Side-chain replacements in a minibinder directed at an SH3 domain-containing protein

The target was an SH3 domain-containing protein with the sequence: MEAKQYLVIQEHTSEFPTPISFAKGAPLVVGETYEGPEGWDNWLFCDTPGQISGWVPAQIIEIIDGNTARALEDYTARELNVQEGDLLLGMKTLNGWVWCENSTTSESGWVPLANLSEASR

The starting minibinder had the sequence: QLTREERKAAFKAMRARVYERFKDDPLRLRRARFYLYLARRRAGPEYFTEELFDEFMELVERNPDLTPEEVLEFARRMKERLAR

Predicted structure:
């Protein structure tokens, strides 16, 4: 995805103080696979050693055997705290979230797409 | 001794109850959902009964600053109680 400029139209504050994070190749254990009728199950609830469980995009893990999995790429669930009026540079979008960088602070993290408006292109 | 299918149906009902309780506060809803999955994962689906879910809901409702570590401890204590 090409980088896009976004205007924050609604503030977002991170609710999770210890986001799950790992490098490509990291071992993961997928919790019991959610087998509900929900047609949007692109998130898996995973464990990794030494961290609190968290949501991981299904697209970036490979199931090896049973509930054992491996990370296909670096990932962090870290979210970015933003306020209405902030300008962000969005690097990629995944499952309704945008990986953004705040141009002023150089901080980065996920922000809900619904809280953003594309700036003029 | 619920079957896998019955556990899935029960969990769906639990998610619906969390939604109904917190639907007017999206941030609390998101947090409560995360904590539901965290507690159930730690205790194990076969141990996360309706009784423990009711206790979980009381915990979340009474503690607006509840931490993930506290949820994990809650789940651990509940599992130990059932094991005895």
């Amino acid at each position: 995805m090409e980088a896009k400029q976004y205007l924050v139209i609604q503030e977002h504050t991170s609710e999770f103080p210890t986001p799950i994070s790992f490098a490509k190749g990291a071992p993961l254990v997928v919790g019991e696979t959610y087998e509900g009728p929900e047609g949007w199950d692109n998130w898996l609830f995973c464990d990794t050693p030494g961290q609190i469980s968290g949501w991981v995009p299904a697209q970036i893990i490979e199931i090896i055997d049973g509930n054992t999995a491996r990370a296909l790429e670096d990932y962090t669930a870290r979210e970015l705290n933003v306020q209405e009026g902030d300008l962000l540079l969005g690097m990629k979008t995944l499952n309704g979230w945008v990986w953004c960088e705040n141009s002023t602070t150089s901080e980065s993290g996920w922000v809900p797409l619904a809280n953003l408006s594309e700036a003029s292109r | 001794q619920l079957t896998r299918e019955e556990r899935k149906a029960a969990f769906k009902a639990m998610r619906a109850r969390v939604y109904e309780r917190f639907k007017d506060d999206p941030l609390r809803l998101r947090r409560a959902r995360f904590y539901l999955y965290l507690a159930r994962r730690r205790a194990g689906p076969e141990y996360f009964t309706e009784e423990l879910f009711d206790e979980f809901m009381e915990l979340v409702e009474r503690n607006p600053d509840l931490t993930p570590e506290e949820v994990l401890e809650f789940a651990r204590r509940m599992k130990e109680r059932l094991a005895r």

Every structure and outcome described here was predicted by a model, and none was measured experimentally.

The first candidate combined R15Y in helix 1 with Y37D in helix 2, and the verdict was greatly reduced predicted binding. In the starting design, binder Tyr37 had rested against target Phe45 and Trp55, whereas Arg15 had no steady partner. The candidate could not be placed reliably on the target. A carboxylate is a poor match for an aromatic surface, which made Y37D the likelier cause, although it was not tested alone.

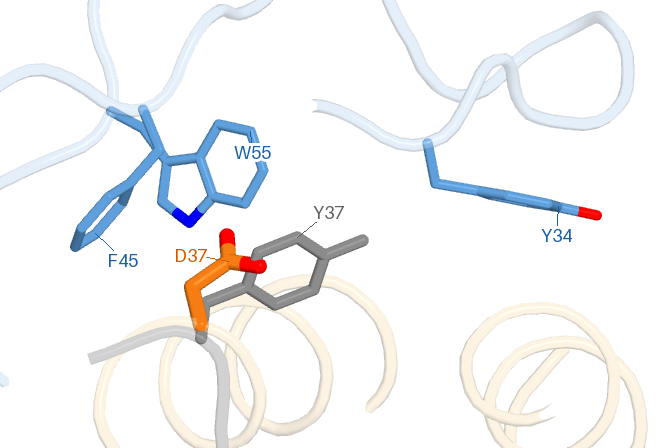
Y37D beside target Tyr34, Phe45 and Trp55, with the old side chain in gray, the new one in orange and the target residues in blue. Only one of the repeated predictions is pictured each time, with dashes for its possible hydrogen bonds; the text counts only contacts that most of the models share.

When F34K+P68Y was modeled, the complex was strongly destabilized. Binder Phe34, in helix 2, had lain against target Phe16, Phe45 and Trp55, and Pro68, in helix 4, against target Ile52. No dependable arrangement of the two chains emerged. A charged lysine among aromatic rings was probably costly, though the bulkier residue at 68 may have contributed.

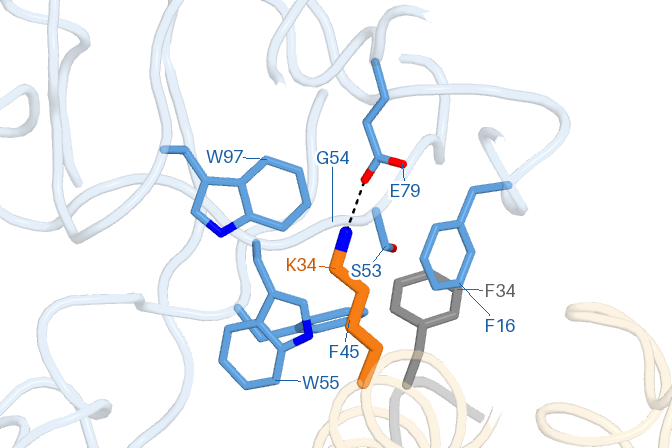
F34K with target Phe16, Phe45, Trp55 and their neighbors.

For L27A+L38I+P45N, predicted binding deteriorated sharply relative to the parent, which was still the starting design. In helix 2, Leu27 had touched target Glu15, and Leu38 had covered target Phe45 and Ile52; the binder's loop residue Pro45 had made no lasting contact. The new binding geometry was uncertain, so lost packing from the shorter alanine or the differently branched isoleucine could only be surmised.

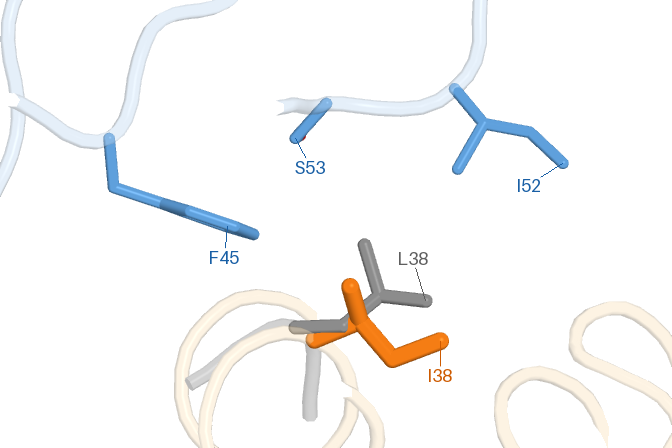
L38I near target Phe45, Ile52 and Ser53.

The binder bearing F34L+P45Y+E69W was predicted to fall far short of the parent, and its position on the target was unresolved. Of the residues replaced, only Phe34 had been closely engaged, since Pro45 had no regular partner and Glu69, in helix 4, merely grazed target Ile52. Hydrophobicity without a ring may have been insufficient at position 34, but the two added aromatic residues could also have interfered.

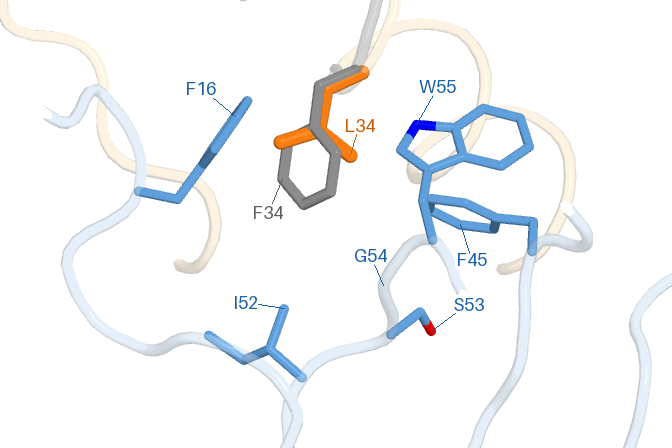
F34L, laid onto the parent's pose, among target Phe16, Phe45 and Trp55.

The verdict on L27K+R33V, both in helix 2, was improved predicted binding. Lys27 kept the contact that leucine had made with target Glu15 and brought a positive charge near that acidic residue. Val33 lay against target Tyr34, whereas arginine had found no stable partner. Either charge complementarity or the added nonpolar contact could have explained the gain, and both replacements passed into the new parent.

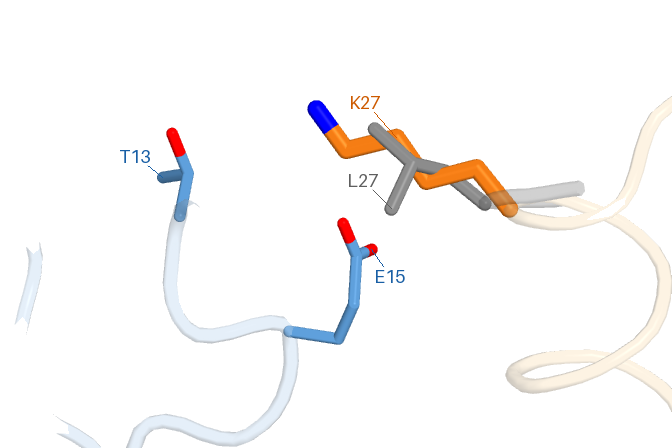
L27K beside target Thr13 and Glu15.

Modeling K27R+R30V gave a much less stable complex. The parent's Arg30, in helix 2, had packed against target Phe16 and Trp97 while forming a salt bridge with target Glu79, and Lys27 had adjoined target Glu15. The candidate yielded no trustworthy pose. Because valine has neither the reach nor the charge of arginine, R30V seemed more suspect than the conservative change at 27.

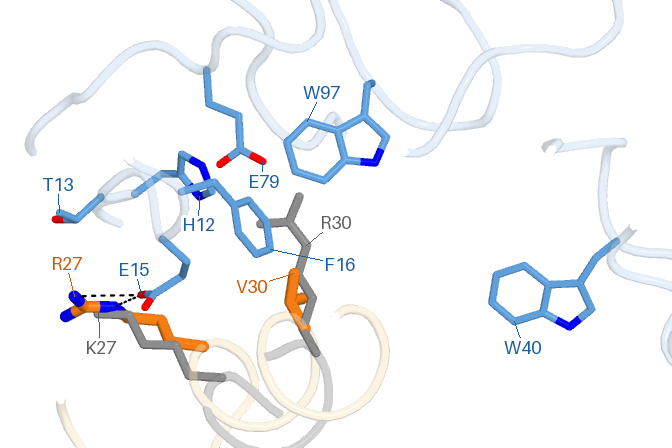
K27R+R30V with target Glu15, Phe16, Glu79 and Trp97.

With V33R+L38M, computed binding deteriorated greatly against the parent. Restoring arginine at 33 exchanged the packing on target Tyr34 for a glancing contact with target Trp40. Met38 still reached target Phe45 but no longer Ile52. Both replacements thus gave up nonpolar packing, which a new contact between binder Phe34 and target Gly54 apparently did not offset.

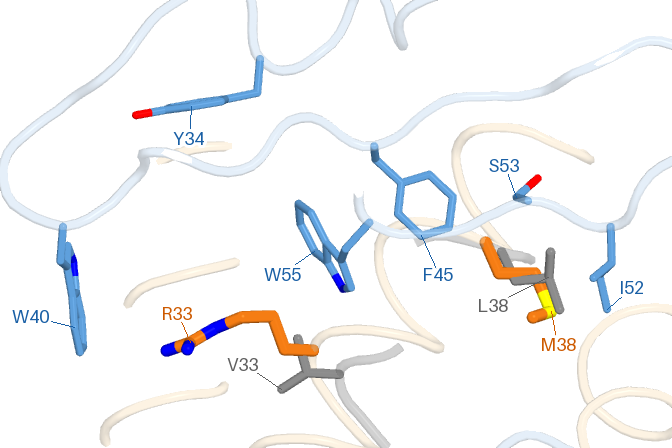
V33R+L38M near target Tyr34, Trp40, Phe45 and Ile52.

The binder bearing F34Y outperformed the parent in the prediction and took its place. The new ring stayed against target Phe16 and Phe45, and although the contact with target Trp55 was lost, the tyrosine formed a hydrogen bond to the backbone of target Ser53. Binder Leu38 and Glu69 also gained packing on target Ser53 and Ile52, respectively. Here the credit belonged to a single replacement, probably because its hydroxyl supplied a polar anchor while the ring preserved most of the aromatic packing.

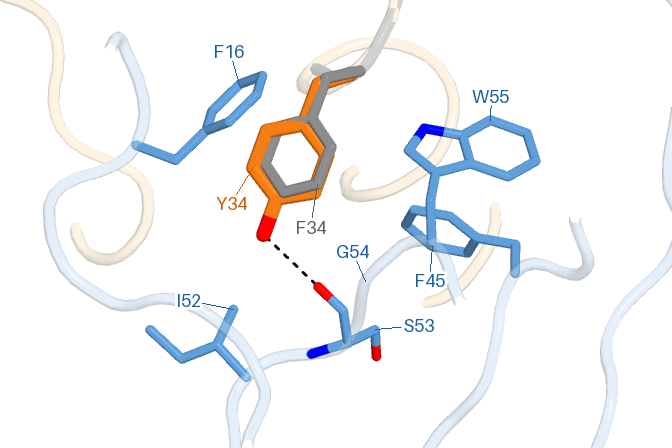
F34Y among target Phe16, Phe45, Ser53 and Trp55.

For A9E+Y19F+E50R, the verdict was stronger predicted binding, and all three replacements were carried forward. In helix 1, Tyr19 had leaned on target Pro37, whereas Phe19 met target Trp40, plausibly a better partner for a wholly nonpolar ring. Position 9 in helix 1 and position 50 in helix 3 had no persistent target contact before or after. The contacts therefore pointed to Y19F, without excluding an indirect effect of the altered charges.

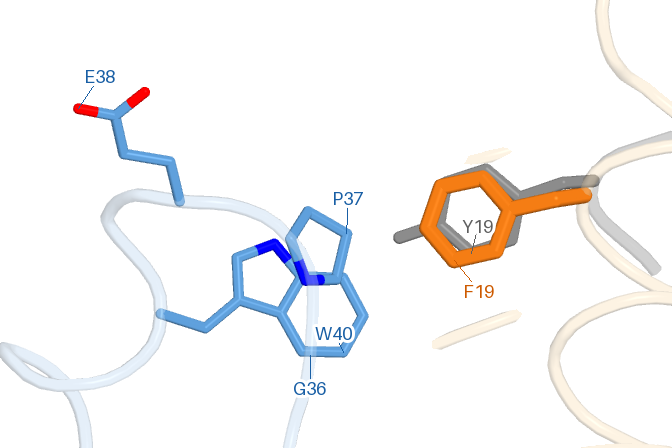
Y19F beside target Gly36, Pro37, Glu38 and Trp40.

When Y34H+L38M was modeled, the complex was severely destabilized. His34 retained the packing on target Phe16 and Phe45 and the hydrogen bond to the Ser53 backbone, and it also touched target Trp55. Met38 kept target Ile52 but shifted from Phe45 to Phe16. Binder Pro68 likewise moved from target Ile52 to Phe16, with which binder Arg30 lost contact. The hydrogen bond was evidently not enough, and either the smaller, more polar ring or the rearranged packing may have been responsible.

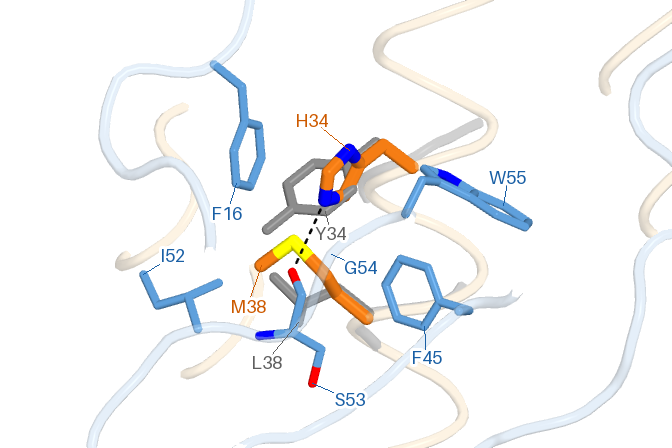
Y34H+L38M with target Phe16, Phe45, Ile52, Ser53 and Trp55.

In the case of R30E+R40K, both in helix 2, predicted binding fell far below that of the parent. Glu30 still lay against target Phe16 and Trp97, but it placed a negative charge beside target Glu79, the former salt-bridge partner. Lys40 formed a salt bridge with target Glu32, which arginine had only brushed. Elsewhere, binder Phe19 and Tyr37 gained contacts with target Glu38 and Glu32, respectively, while binder Lys12 lost its salt bridge to target Glu35. Repulsion at position 30 was the most plausible explanation, suggesting that packing alone did not satisfy this site.

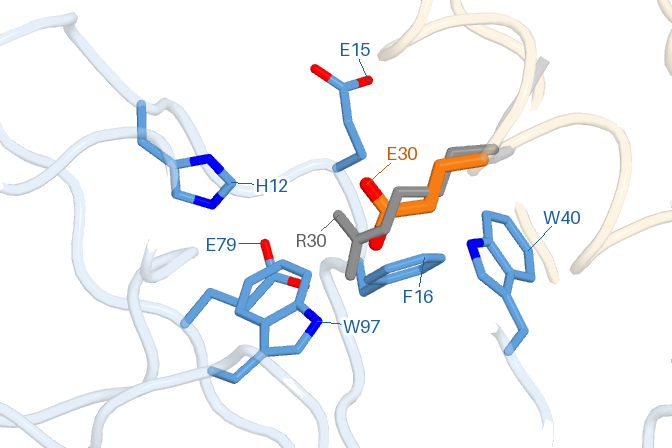
R30E near target Phe16, Glu79 and Trp97.

The binder carrying R15S+R40F was predicted to underperform the parent by a wide margin. In this parent, Arg15 donated a hydrogen bond to the backbone of target Glu35, and the much shorter serine made no steady contact. Phe40 also found no partner, forfeiting a marginal contact with target Glu32, which instead paired with binder Arg7. The lost backbone bond may have loosened the hold of helix 1, and removing two positive charges near an acidic loop may have added to the cost.

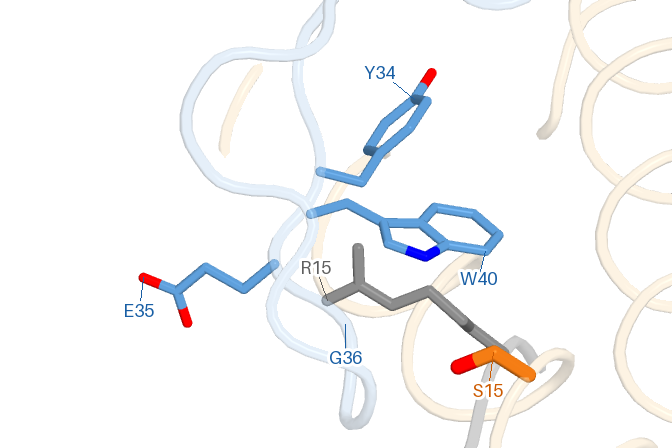
R15S beside target Tyr34, Glu35, Gly36 and Trp40.

The verdict on Y37F+R41K, both in helix 2, was reduced predicted binding, though by less than in the preceding candidate. Phe37 kept target Phe45 and Trp55 and added target Glu32, Thr33 and Tyr34. Lys41 reproduced the arginine's packing on target Phe45 and Asp47 and its salt bridge to the latter, so the local contacts did not explain the decline. Farther away, target Glu35 lost its salt bridge with binder Lys12 and its backbone bond with binder Arg15, forming a salt bridge with that arginine instead. Binder Pro68 left target Pro17, and binder Val33 met target Tyr34. These shifts suggested a less favorable seating of the whole binder.

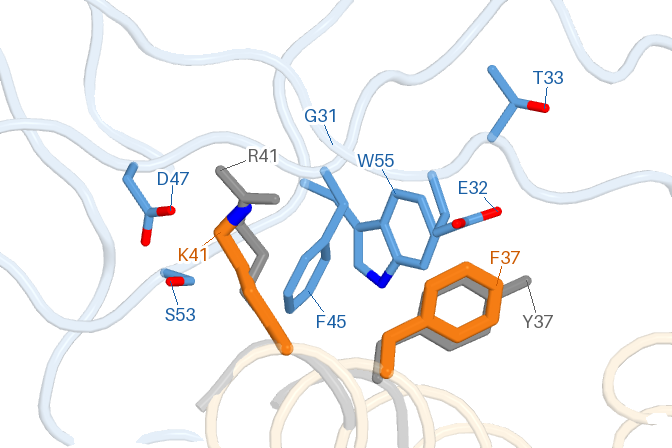
Y37F+R41K with target Glu32, Thr33, Phe45, Asp47 and Trp55.

Once Y34L+L38V was introduced, the modeled complex was greatly destabilized. Leu34 touched only target Phe16, having lost both Phe45 and the hydrogen bond to Ser53, whereas Val38 maintained the contacts with target Phe45 and Ile52. The links from binder Lys12 to target Glu35 and from binder Pro68 to target Ile52 also disappeared. As with the earlier leucine at 34, the result was consistent with a need for a large aromatic ring there.

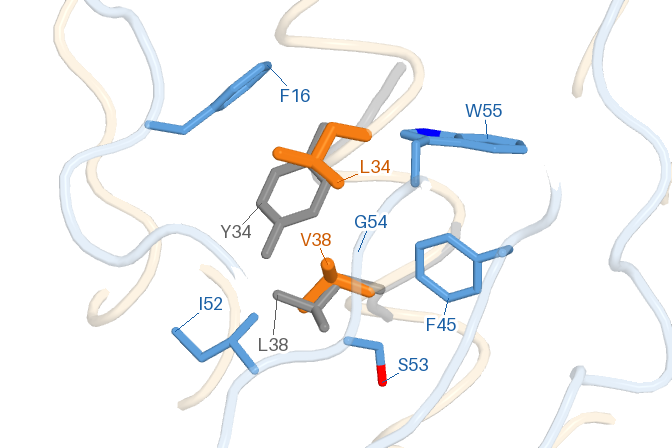
Y34L+L38V among target Phe16, Phe45, Ile52 and Ser53.

For R15W+R40M+R41N, expected binding deteriorated steeply relative to the parent. Asn41 gave up target Phe45 and the salt bridge with Asp47, turning to target Gly31 and the backbone of Glu32. Trp15 exchanged the hydrogen bond to target Glu35 for packing on target Gly36, Pro37 and Trp40, and Met40 skimmed target Tyr34 in place of Glu32. Binder Lys12 and Arg31 lost their salt bridges to target Glu35 and Glu15, and binder Leu38 left target Ile52. New contacts made by binder Arg7, Tyr34 and Tyr37 did not compensate, perhaps because three arginines had been removed from a binder facing an acidic surface.

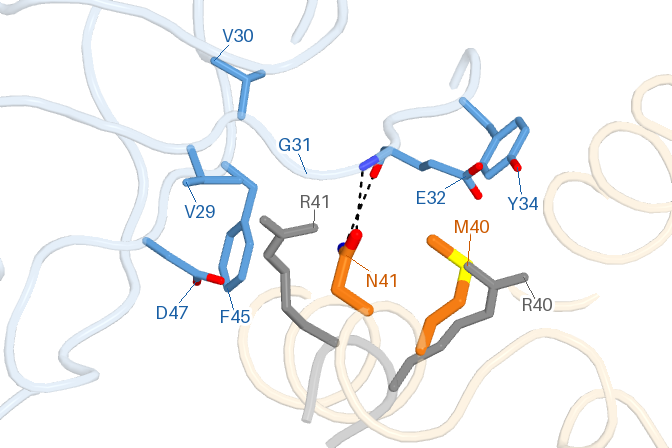
R40M+R41N near target Gly31, Glu32, Tyr34, Phe45 and Asp47.

The binder bearing R15K+R30P fared far worse than the parent in the model. Pro30 scarcely reached target Phe16 and lost both Trp97 and the salt bridge to Glu79; lacking a backbone amide hydrogen, it may also have disturbed helix 2. Lys15 kept the positive charge but not the hydrogen bond to target Glu35, and the salt bridge from binder Lys12 to that residue was lost as well. Either site could have accounted for the result.

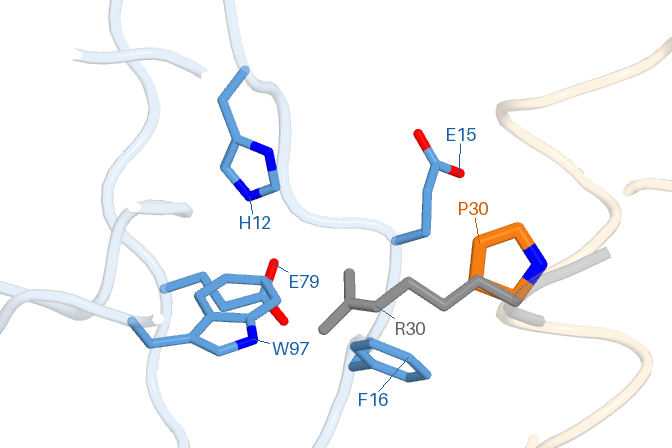
R30P beside target Phe16, Glu79 and Trp97.

The verdict on R84Q was essentially unchanged predicted binding, and the parent was retained. Neither arginine nor glutamine at the binder's C-terminus engaged the target, which suggested that a positive charge mattered little this far from the interface.

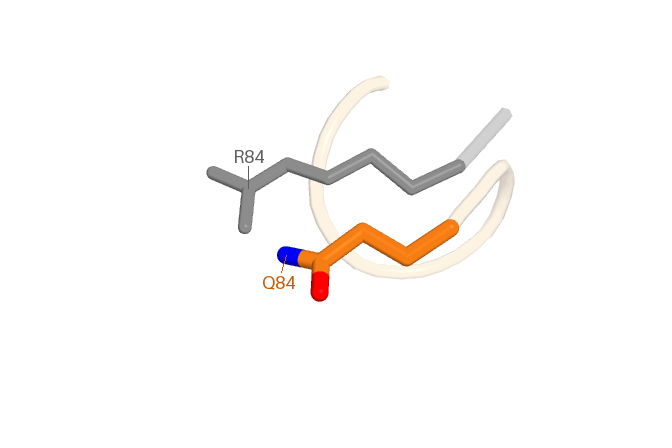
R84Q, with no target residue close enough to be drawn.

When T3S was modeled, the complex was practically unaffected, and the replacement was not kept. This residue in the binder's N-terminal loop had no steady contact in either form, so the loss of a methyl group presumably cost no interface packing.

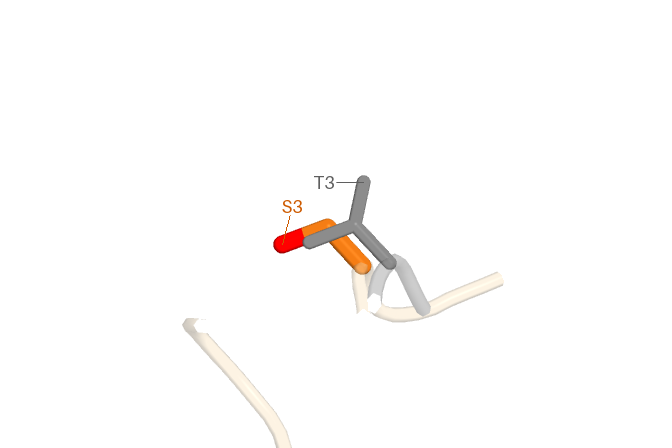
T3S, with no target residue near enough to appear.

With Y34V+L72E, predicted binding dropped far below the parent's. Val34 retained only target Phe16, without the packing on Phe45 or the hydrogen bond to Ser53. In helix 4, Leu72 had rested on target Ile52, which glutamate hardly touched. Losing the ring and placing a charge beside a hydrophobic side chain were both probably unfavorable, although their effects could not be separated.

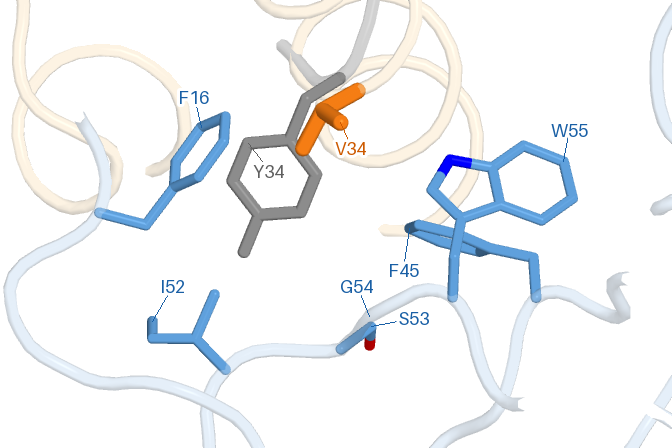
Y34V among target Phe16, Phe45, Ser53 and Trp55.

The best design overall was therefore the ninth candidate, which had accumulated A9E+Y19F+L27K+R33V+F34Y+E50R. It was predicted to bind far better than the starting design, and its interface was modeled with confidence. Its sequence was: QLTREERKEAFKAMRARVFERFKDDPKRLRRAVYYLYLARRRAGPEYFTRELFDEFMELVERNPDLTPEEVLEFARRMKERLAR

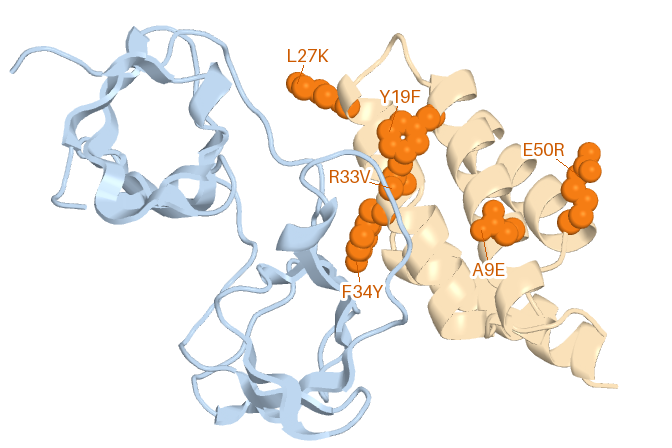
The whole final complex, with the target in pale blue, the binder in pale orange and the side chains that differ from the start as orange spheres.

Taken together, the predictions favored a binder that laid helix 2 across the target's aromatic surface and met the surrounding acidic residues with positive charges. Binder position 34 was best served by tyrosine, which packed against target Phe16 and Phe45 and bonded to the Ser53 backbone; this was the only gain traced to a single replacement. Tyrosine at 37 suited target Phe45 and Trp55, and leucine at 38 suited target Phe45 and Ile52. Arginine was favored at 30 and 41, where it combined packing on aromatic rings with salt bridges to target Glu79 and Asp47, respectively.

Around this core, the best model placed nonpolar Phe19 and Val33 against target Trp40, and Pro68 and Leu72, together with Glu69, against target Ile52. The binder's Arg4, Lys12, Lys27 and Arg31 paired with target Glu32, Glu35, Glu11 and Glu15, respectively, and its Arg15 held the backbone of target Glu35. The predictions disfavored candidates with a smaller or nonaromatic residue at 34, an acidic residue at 30, 37 or 72, a substitute for Leu38, or the loss of arginine at 15, 30 or 41. Those cautions rested on combined replacements, but even a conservative pair at 37 and 41 weakened predicted binding, whereas the single changes near the chain ends were tolerated.